# Substitutions in a minibinder against a putative acyl-CoA thioester hydrolase

The target is a bacterial putative acyl-CoA thioester hydrolase.

Target sequence: MENAKTVKQSQVETRDIVHPSDVNAYNFVFGGHLTSLLDKAACIAACTHSRRKVTTVSIDNVRFFKPATVGTILTIKASVNRAFNTSMEIGVKVLGIDPQVSWQPQIICHAYMTFVALDENGRPTPIPSIIPETEDEIRRYEEAGIRREAKKKLATALENK

Starting minibinder sequence: SGGSEEERAEAAATAADLRAEMREVVAQAHAFMRALQEQYEEAEREGNEEMRLYYKAMGEEQRVYLRRWAEEKFRAFGEEIRALQ

Backbone model:
Amino acid sequence: MENAKTVKQSQVETRDIVHPSDVNAYNFVFGGHLTSLLDKAACIAACTHSRRKVTTVSIDNVRFFKPATVGTILTIKASVNRAFNTSMEIGVKVLGIDPQVSWQPQIICHAYMTFVALDENGRPTPIPSIIPETEDEIRRYEEAGIRREAKKKLATALENK
Amino acid sequence: SGGSEEERAEAAATAADLRAEMREVVAQAHAFMRALQEQYEEAEREGNEEMRLYYKAMGEEQRVYLRRWAEEKFRAFGEEIRALQ
Repeated sequence: MENAKTVKQSQVETRDIVHPSDVNAYNFVFGGHLTSLLDKAACIAACTHSRRKVTTVSIDNVRFFKPATVGTILTIKASVNRAFNTSMEIGVKVLGIDPQVSWQPQIICHAYMTFVALDENGRPTPIPSIIPETEDEIRRYEEAGIRREAKKKLATALENK
Repeated sequence: SGGSEEERAEAAATAADLRAEMREVVAQAHAFMRALQEQYEEAEREGNEEMRLYYKAMGEEQRVYLRRWAEEKFRAFGEEIRALQ
């Protein structure tokens, strides 16, 4: 339907730094702040790919690996793993560098987020397919299909009951 | 010329779709919290006290966030359902 696009064309990278207002009483970044960073970057990737308004349908396989503290430099990365007819799965992660410890980036959290593209009437609308080019992109593309089928089977089973 | 009966049938189907979407929002919030609980339990089994406390604090913060997220979706869906009536 639409012309296919590469994963690279959807890539988003943003940077931030942890401010004192971003941390909880334990001096760790608020979970809501991290989730907001994931959502914003994933939304941009979805909009970039589809050229449509989008809405978040789900947040899946969320993992939080390491706390981040004031002064940590954050890098937020997102790209489309796979596009389906009107929806797409975005892989999104936050990396952190604590300059007082090491300049080696460490993973803070990641998730898979599903967005649906919407037309002017707010209805789901077709989007371009994704062309994975690297081994990692191909693996993510295939795994996204597996996750989608698992979710569809669960939804069907619940409706039939 | 479909008349009011066809319009009511379409409105009822649309309302049913919106109610199904509202149920899905709740299910997704619960799935998110289950995934976080699994990380907490994994840290507990491994004796990783730092990460156990981190996931505990995270869970409390995320519960608040997901409640607000669901409330905003319910408000939007509720307004659309009332507009159909």

All structures here are computed, and the effects on binding are predictions that no experiment has tested.

## p.Ala35Glu

Ala35, in the binder's first helix, only grazes target Val62. Replacing it with glutamate leaves predicted binding about the same, so the starting sequence remains the working design. The longer side chain rests against target Asn61, apparently exchanging one minor contact for another.

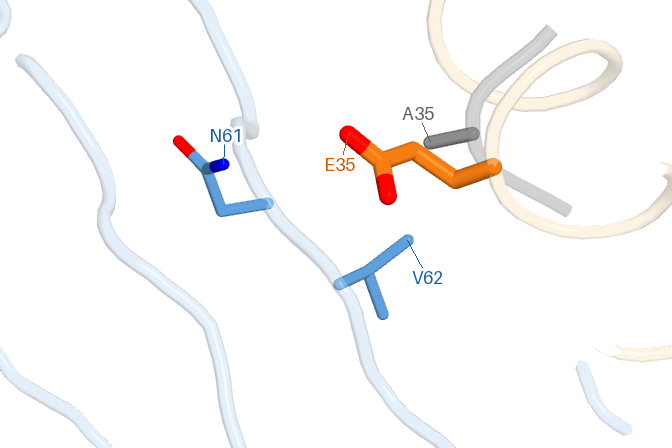
The p.Ala35Glu substitution, with the old side chain in gray, the new one in orange, and target Asn61 and Val62 in blue. Only one of the repeated predictions is pictured each time, with dashes for its possible hydrogen bonds; the description keeps to bonds found in a majority of the models.

## p.Glu61Asp

In the binder's second helix, Glu61 hydrogen-bonds to target Asn24 and lies against target Phe30. Aspartate keeps the charge but is one methylene shorter. This mutant comes out ahead in the prediction and becomes the working design.

Asp61 still touches Phe30, but trades the Asn24 bond for one to the backbone of target Gly31. Elsewhere, binder Gln39 gains a bond to the backbone of target Val62 and binder Tyr65 meets target Gly32, while binder Gln28 loses its bond to the backbone of target Val57. The Gly31 bond may explain the gain: this glycine begins a helix, where unpaired backbone NH groups make good partners for a carboxylate.

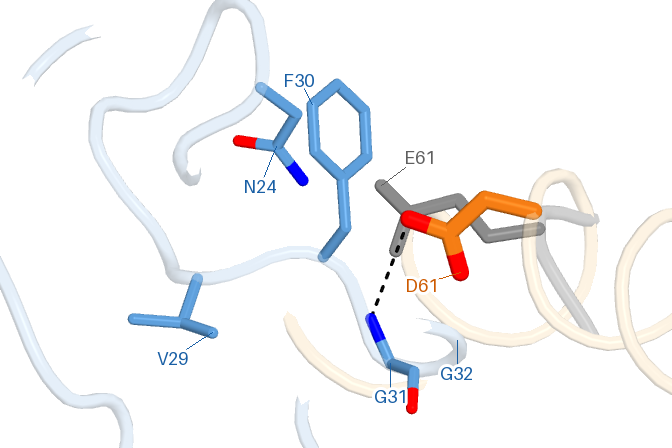
The p.Glu61Asp substitution beside target Asn24, Phe30, Gly31 and Gly32.

## p.Leu84Arg

Leu84, near the end of the binder's second helix, makes no consistent contact with the target. With arginine in its place, the predicted effect is negative, and leucine stays. The mutant cannot be placed reliably on the target, so there are no contacts from which to explain the decline.

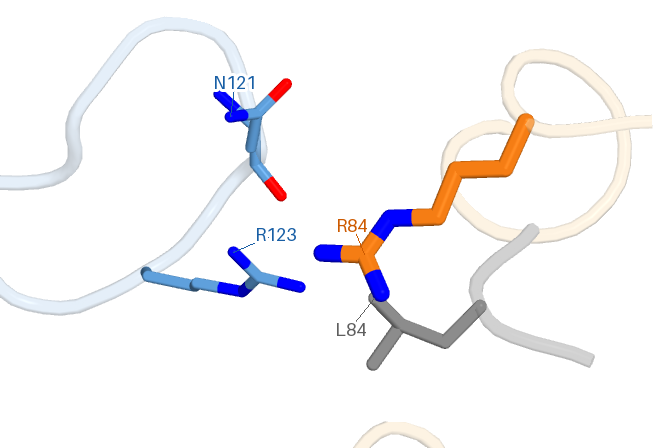
The p.Leu84Arg mutant overlaid on the working design's pose, with target Asn121 and Arg123.

## p.Gln28Ser

Gln28, in the binder's first helix, leans against target Ser58. Substituting the much smaller serine is predicted to strengthen binding greatly, and the working design now carries it alongside Asp61.

Ser28 keeps the Ser58 contact and hydrogen-bonds to the backbone of target Ile59. New contacts also appear along the helix: binder Leu18 meets target Pro124, binder Glu21 meets target Val57, and binder Arg23 forms a salt bridge with target Glu159. A plausible reading is that the short side chain lets the helix settle against the target's strand, while its hydroxyl satisfies a backbone group there. Shrinking one residue can thus bring others into play.

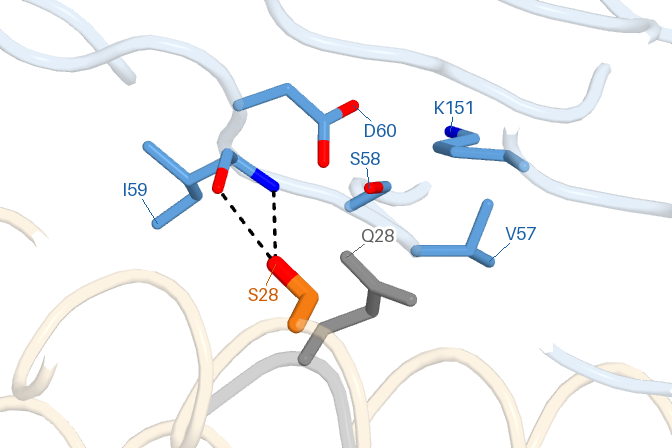
The p.Gln28Ser substitution with target Val57, Ser58, Ile59, Asp60 and Lys151.

## p.Tyr54Trp

Tyr54, in the binder's second helix, sits among target Phe28, Lys66 and Pro67. A tryptophan here comes out level in the prediction and is not kept.

The larger ring retains those neighbors, reaches target Leu34 and Phe64, and hydrogen-bonds to the backbone of target Val29. Binder Gln62 also shifts its backbone bond from target Gly31 to Gly32. The contacts do not explain why this brings no benefit, a reminder that touching more of the target need not improve a design.

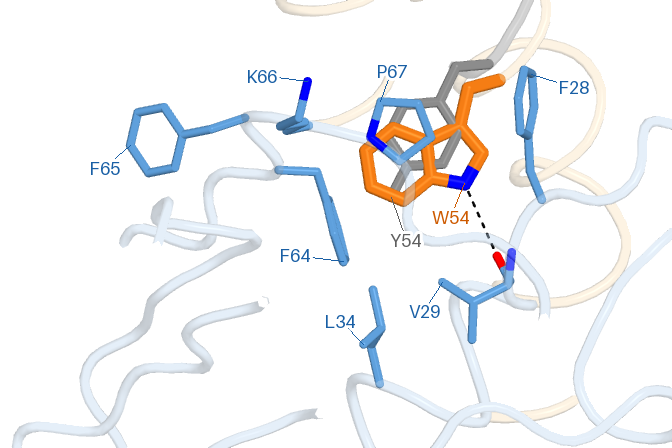
The p.Tyr54Trp substitution among target Phe28, Val29, Leu34, Phe64, Lys66 and Pro67.

## p.Glu21Leu

This mutant puts leucine in place of Glu21, which lies in the binder's first helix against target Val57. The predicted effect is positive, and Leu21 joins Ser28 and Asp61 in the working design.

Leucine touches both Val57 and Val116 of the target. Valine side chains offer a carboxylate nothing to compensate for the water it sheds, so a nonpolar residue probably covers this patch at lower cost. The gain comes despite the loss of a salt bridge between binder Glu80 and target Arg123.

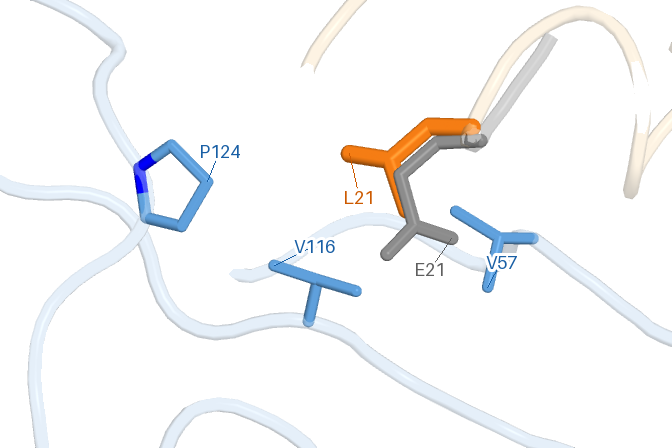
The p.Glu21Leu substitution with target Val57, Val116 and Pro124.

## p.Val25Arg

One helical turn along, binder Val25 also rests on target Val57. Changing it to arginine is predicted to weaken binding severely, so the working design keeps valine.

Arg25 still touches Val57 and hydrogen-bonds to target Thr55 and the backbone of target Thr56. Other contacts rearrange, however. Although binder Thr14 gains a bond to target Arg123, binder Leu21 loses target Val116, and binder Arg23 loses its salt bridge to target Glu159. The long, charged side chain likely disturbs the seating of the helix, at a cost that the new hydrogen bonds cannot repay.

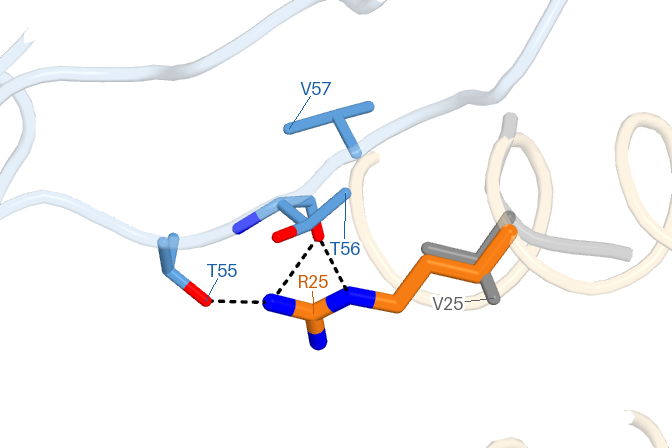
The p.Val25Arg substitution beside target Thr55, Thr56 and Val57.

## p.Asp17Glu

Asp17, in the binder's first helix, has no lasting partner on the target. Lengthening it to glutamate makes no appreciable difference to the prediction, and aspartate is retained. Glu17 reaches target Pro124, and the salt bridge from binder Glu80 to target Arg123 returns. Both may be too peripheral to contribute much.

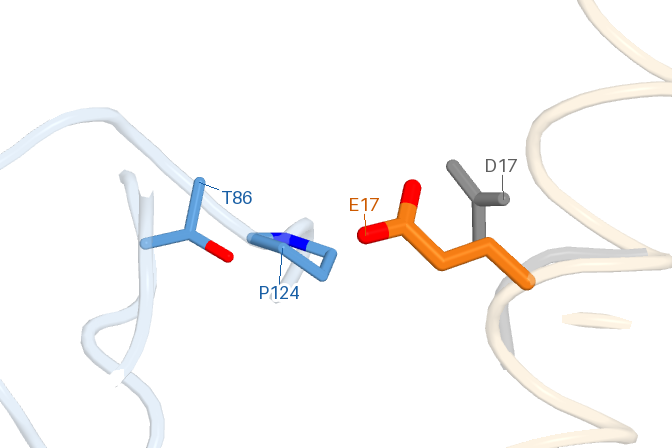
The p.Asp17Glu substitution with target Thr86 and Pro124.

## p.Glu50Tyr

Tyrosine replaces Glu50, which brushes target Phe28 from the binder's second helix. The predicted effect is neutral, leaving the working design unchanged. The new ring lies against target Phe28 and Pro67. Aromatic rings generally pair well with both residue types, but these loop contacts may remain too exposed to matter.

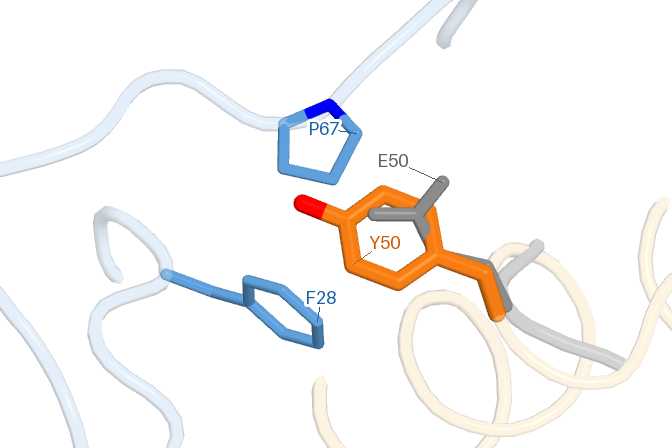
The p.Glu50Tyr substitution next to target Phe28 and Pro67.

## p.Asp61Glu

Binder Asp61 now touches target Phe30 and bonds to the backbones of target Gly31 and Gly32. This mutant restores the original glutamate, with Leu21 and Ser28 present in the binder. It comes out about even in the prediction, and Asp61 stays.

Glu61 touches Phe30 and bonds to target Asn24 as before, but this time it also reaches the Gly31 backbone. That could reconcile the two comparisons: aspartate leads when it alone makes the Gly31 bond, and the acids tie when both do. The effect of a substitution can depend on the rest of the sequence.

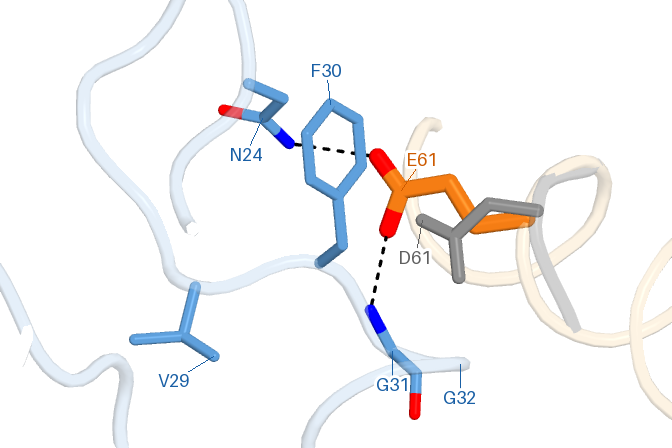
The p.Asp61Glu substitution beside target Asn24, Phe30, Gly31 and Gly32.

## p.Ala57Ile

Ala57, in the binder's second helix, touches target Tyr26. Predicted binding holds steady when it becomes isoleucine, so alanine remains. The bulkier side chain finds no partner beyond Tyr26, while binder Asp61 loses its contact with target Phe30 and its bond to target Gly32. Any benefit from extra nonpolar surface may be offset by that disturbance.

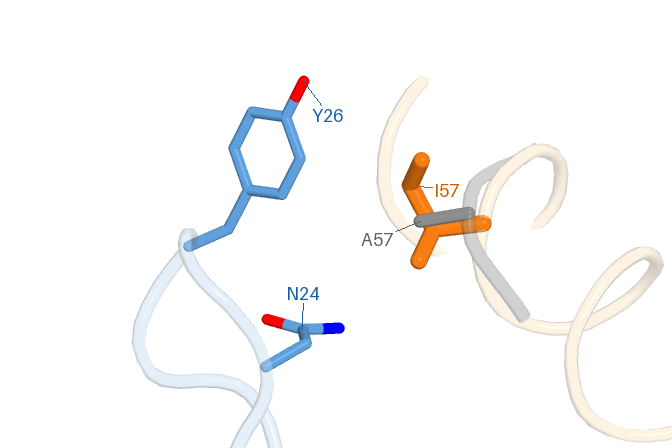
The p.Ala57Ile substitution with target Asn24 and Tyr26.

## p.Ala31Arg

Ala31, in the binder's first helix, does not regularly touch the target. Its arginine mutant comes out neither ahead nor behind in the prediction and is set aside.

Arg31 forms a salt bridge with target Asp60 but also approaches the positively charged target Lys151. Binder Glu24, meanwhile, ends up close to the like-charged Asp60. Attraction and repulsion plausibly cancel on this surface of mixed charge.

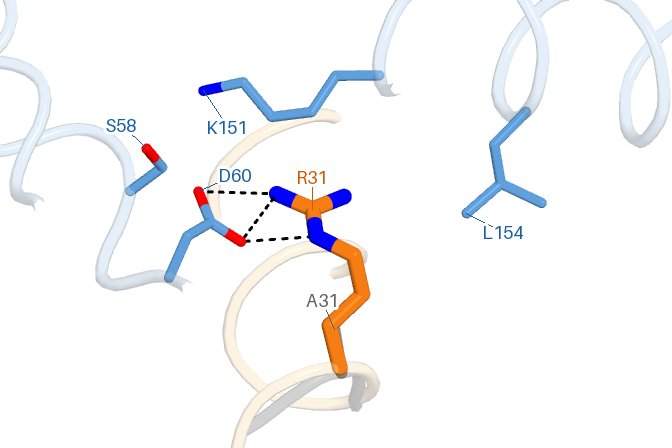
The p.Ala31Arg substitution with target Ser58, Asp60, Lys151 and Leu154.

## p.Glu50Lys

This substitution reverses the charge of binder Glu50, which makes only glancing contact with target Phe28. The prediction is essentially unchanged, and glutamate stays. Lysine lies along target Phe28 and Pro67, as tyrosine does, and binder Glu80 pairs with target Arg123. With acidic, aromatic and basic residues faring alike, binder position 50 appears permissive.

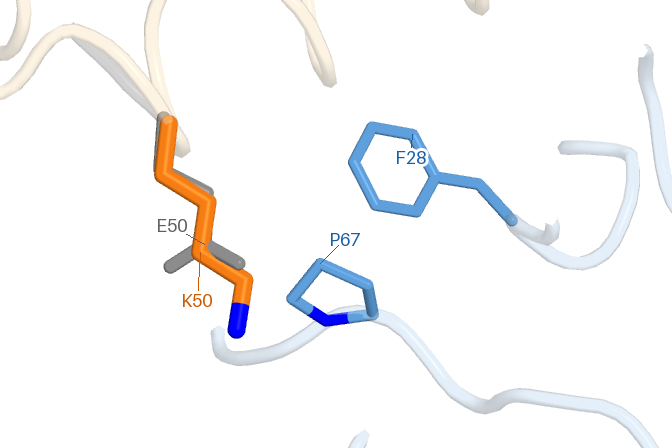
The p.Glu50Lys substitution next to target Phe28 and Pro67.

## p.Gln62Leu

Gln62, in the binder's second helix, sits against target Gly31 and hydrogen-bonds both to its backbone and to target Thr35. Leucine, similar in size but nonpolar, has a neutral predicted effect and is not adopted.

Leu62 cannot make those bonds, but it touches target Gly31 and Phe64. Binder Phe32 also gains contact with Thr35, and binder Leu84 with target Arg123. The added packing seems to make up for the lost polar interactions.

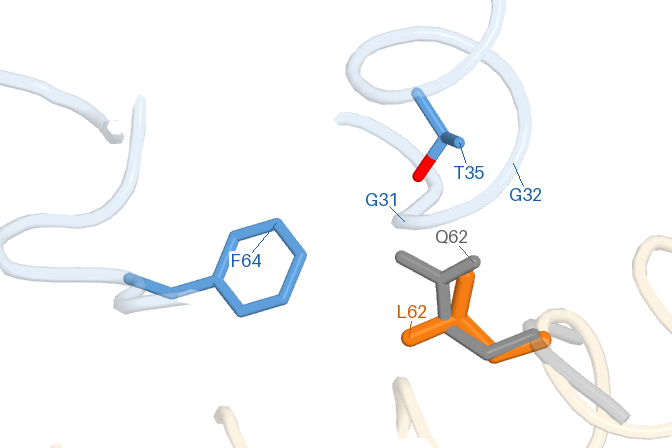
The p.Gln62Leu substitution among target Gly31, Gly32, Thr35 and Phe64.

## p.Lys73Tyr

From the binder's second helix, Lys73 runs along target Thr56, hydrogen-bonding to its backbone and to target Thr55. With tyrosine here, the mutant comes out far behind in the prediction. The working design keeps lysine.

Tyr73 loses both bonds and lies on target Val57, while binder Phe77 leaves Val57 for target Leu118. New bonds from binder Trp69 to the Thr56 backbone and from binder Ser28 to target Ser58 do not rescue it. Probably the flexible lysine delivers its amine to oxygens that a rigid ring cannot serve, and the ring also displaces a useful neighbor.

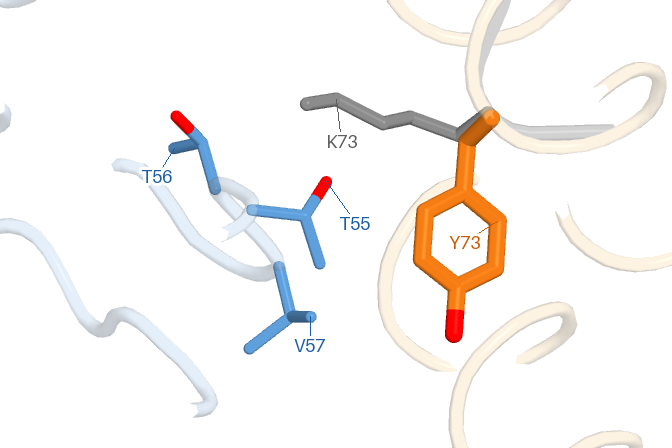
The p.Lys73Tyr substitution beside target Thr55, Thr56 and Val57.

## p.Met51Tyr

Met51, in the binder's second helix, contacts target Lys66 and Pro67. Exchanging it for tyrosine is predicted to leave binding much as it is, so methionine stays. Tyr51 keeps only the Pro67 contact. Binder Gln39 gains packing against target Phe64 but loses its bond to target Val62, and binder Asp61 loses its bond to target Gly32. These shifts apparently add up to little.

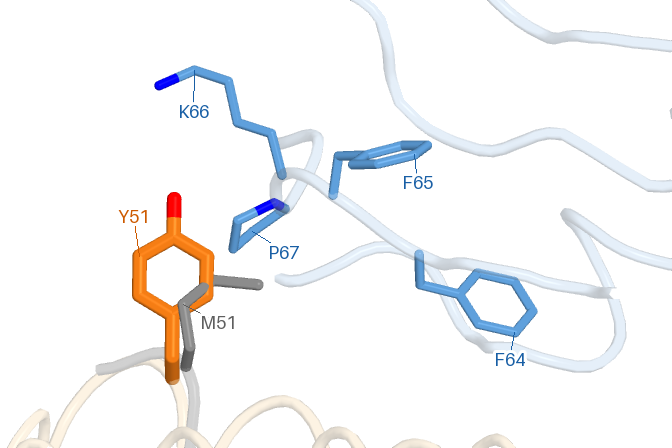
The p.Met51Tyr substitution with target Phe64, Phe65, Lys66 and Pro67.

## p.Ala27Glu

Glutamate replaces Ala27, a residue in the binder's first helix without a stable target contact. The mutant ties with the working design in the prediction and is not carried forward. Glu27 just skims target Leu158, which suggests that it lies too far out to have much influence.

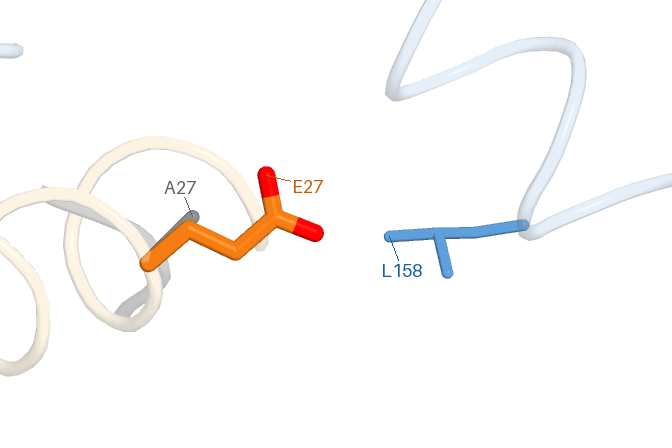
The p.Ala27Glu substitution near target Leu158.

## p.Val25Ile

Binder Val25, resting on target Val57, grows by one carbon to isoleucine. No clear change is predicted, and valine is kept.

Ile25 preserves the Val57 contact, although binder Lys73 loses its bond to the backbone of target Thr56. Set beside the arginine mutant, this suggests that position 25 accepts modest growth if it stays nonpolar. It also implies that losing the Thr56 bond alone is unlikely to explain the large penalty of p.Lys73Tyr.

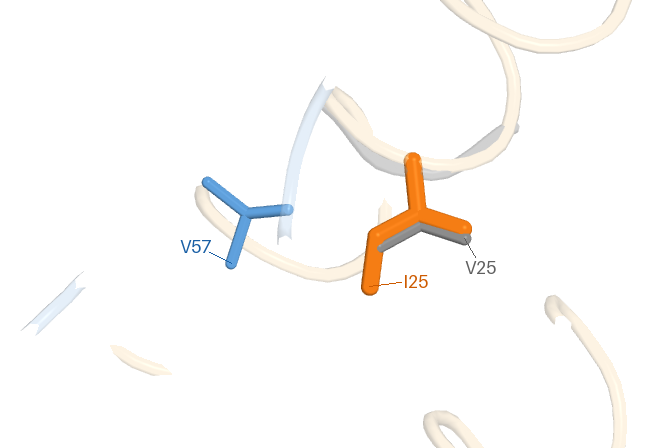
The p.Val25Ile substitution against target Val57.

## The final design: p.Glu21Leu/p.Gln28Ser/p.Glu61Asp

The best design overall carries these three substitutions. It comes out far ahead of the starting minibinder in the prediction, and its interface is modeled with confidence.

Final sequence: SGGSEEERAEAAATAADLRALMREVVASAHAFMRALQEQYEEAEREGNEEMRLYYKAMGEDQRVYLRRWAEEKFRAFGEEIRALQ

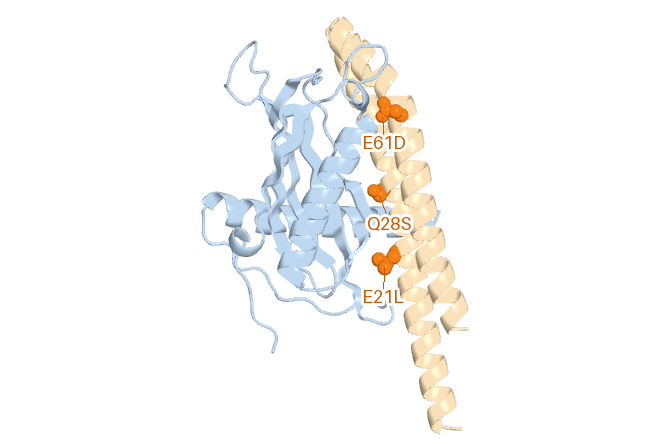
The whole final complex, with the target in pale blue, the binder in pale orange, and side chains that differ from the start as orange spheres.

## What this target wants from a binder

Along the target strand from Thr55 to Ile59, the predictions favor a close fit. That means a small hydrogen-bonding serine at binder position 28, leucine at 21 over target Val57 and Val116, and valine or isoleucine at 25. Lysine is favored at binder position 73, facing the target's threonines. Binder Trp69 and Phe77 also cover this strand in the model, though neither is varied here.

At the target helix beginning with Gly31, the predictions favor an acid at binder position 61 that reaches the backbone, as aspartate does in both settings examined. Binder position 62 accepts glutamine or leucine. Around target Phe64 and the nearby loops, binder Phe32, Leu36, Tyr54, Tyr55 and Met58 supply aromatic and nonpolar contacts, while binder Gln39 bonds to the backbone and binder Glu42 pairs with target Arg63. Of this group, only Tyr54 is varied, and tryptophan serves about equally well.

The predictions argue strongly against arginine at binder position 25 and tyrosine at 73, and also disfavor arginine at 84, for unclear reasons. They give no clear reward for extra bulk against the target's loops, or for a salt bridge that brings like charges together. What they favor is a side chain whose length and polarity match the surface directly opposite it.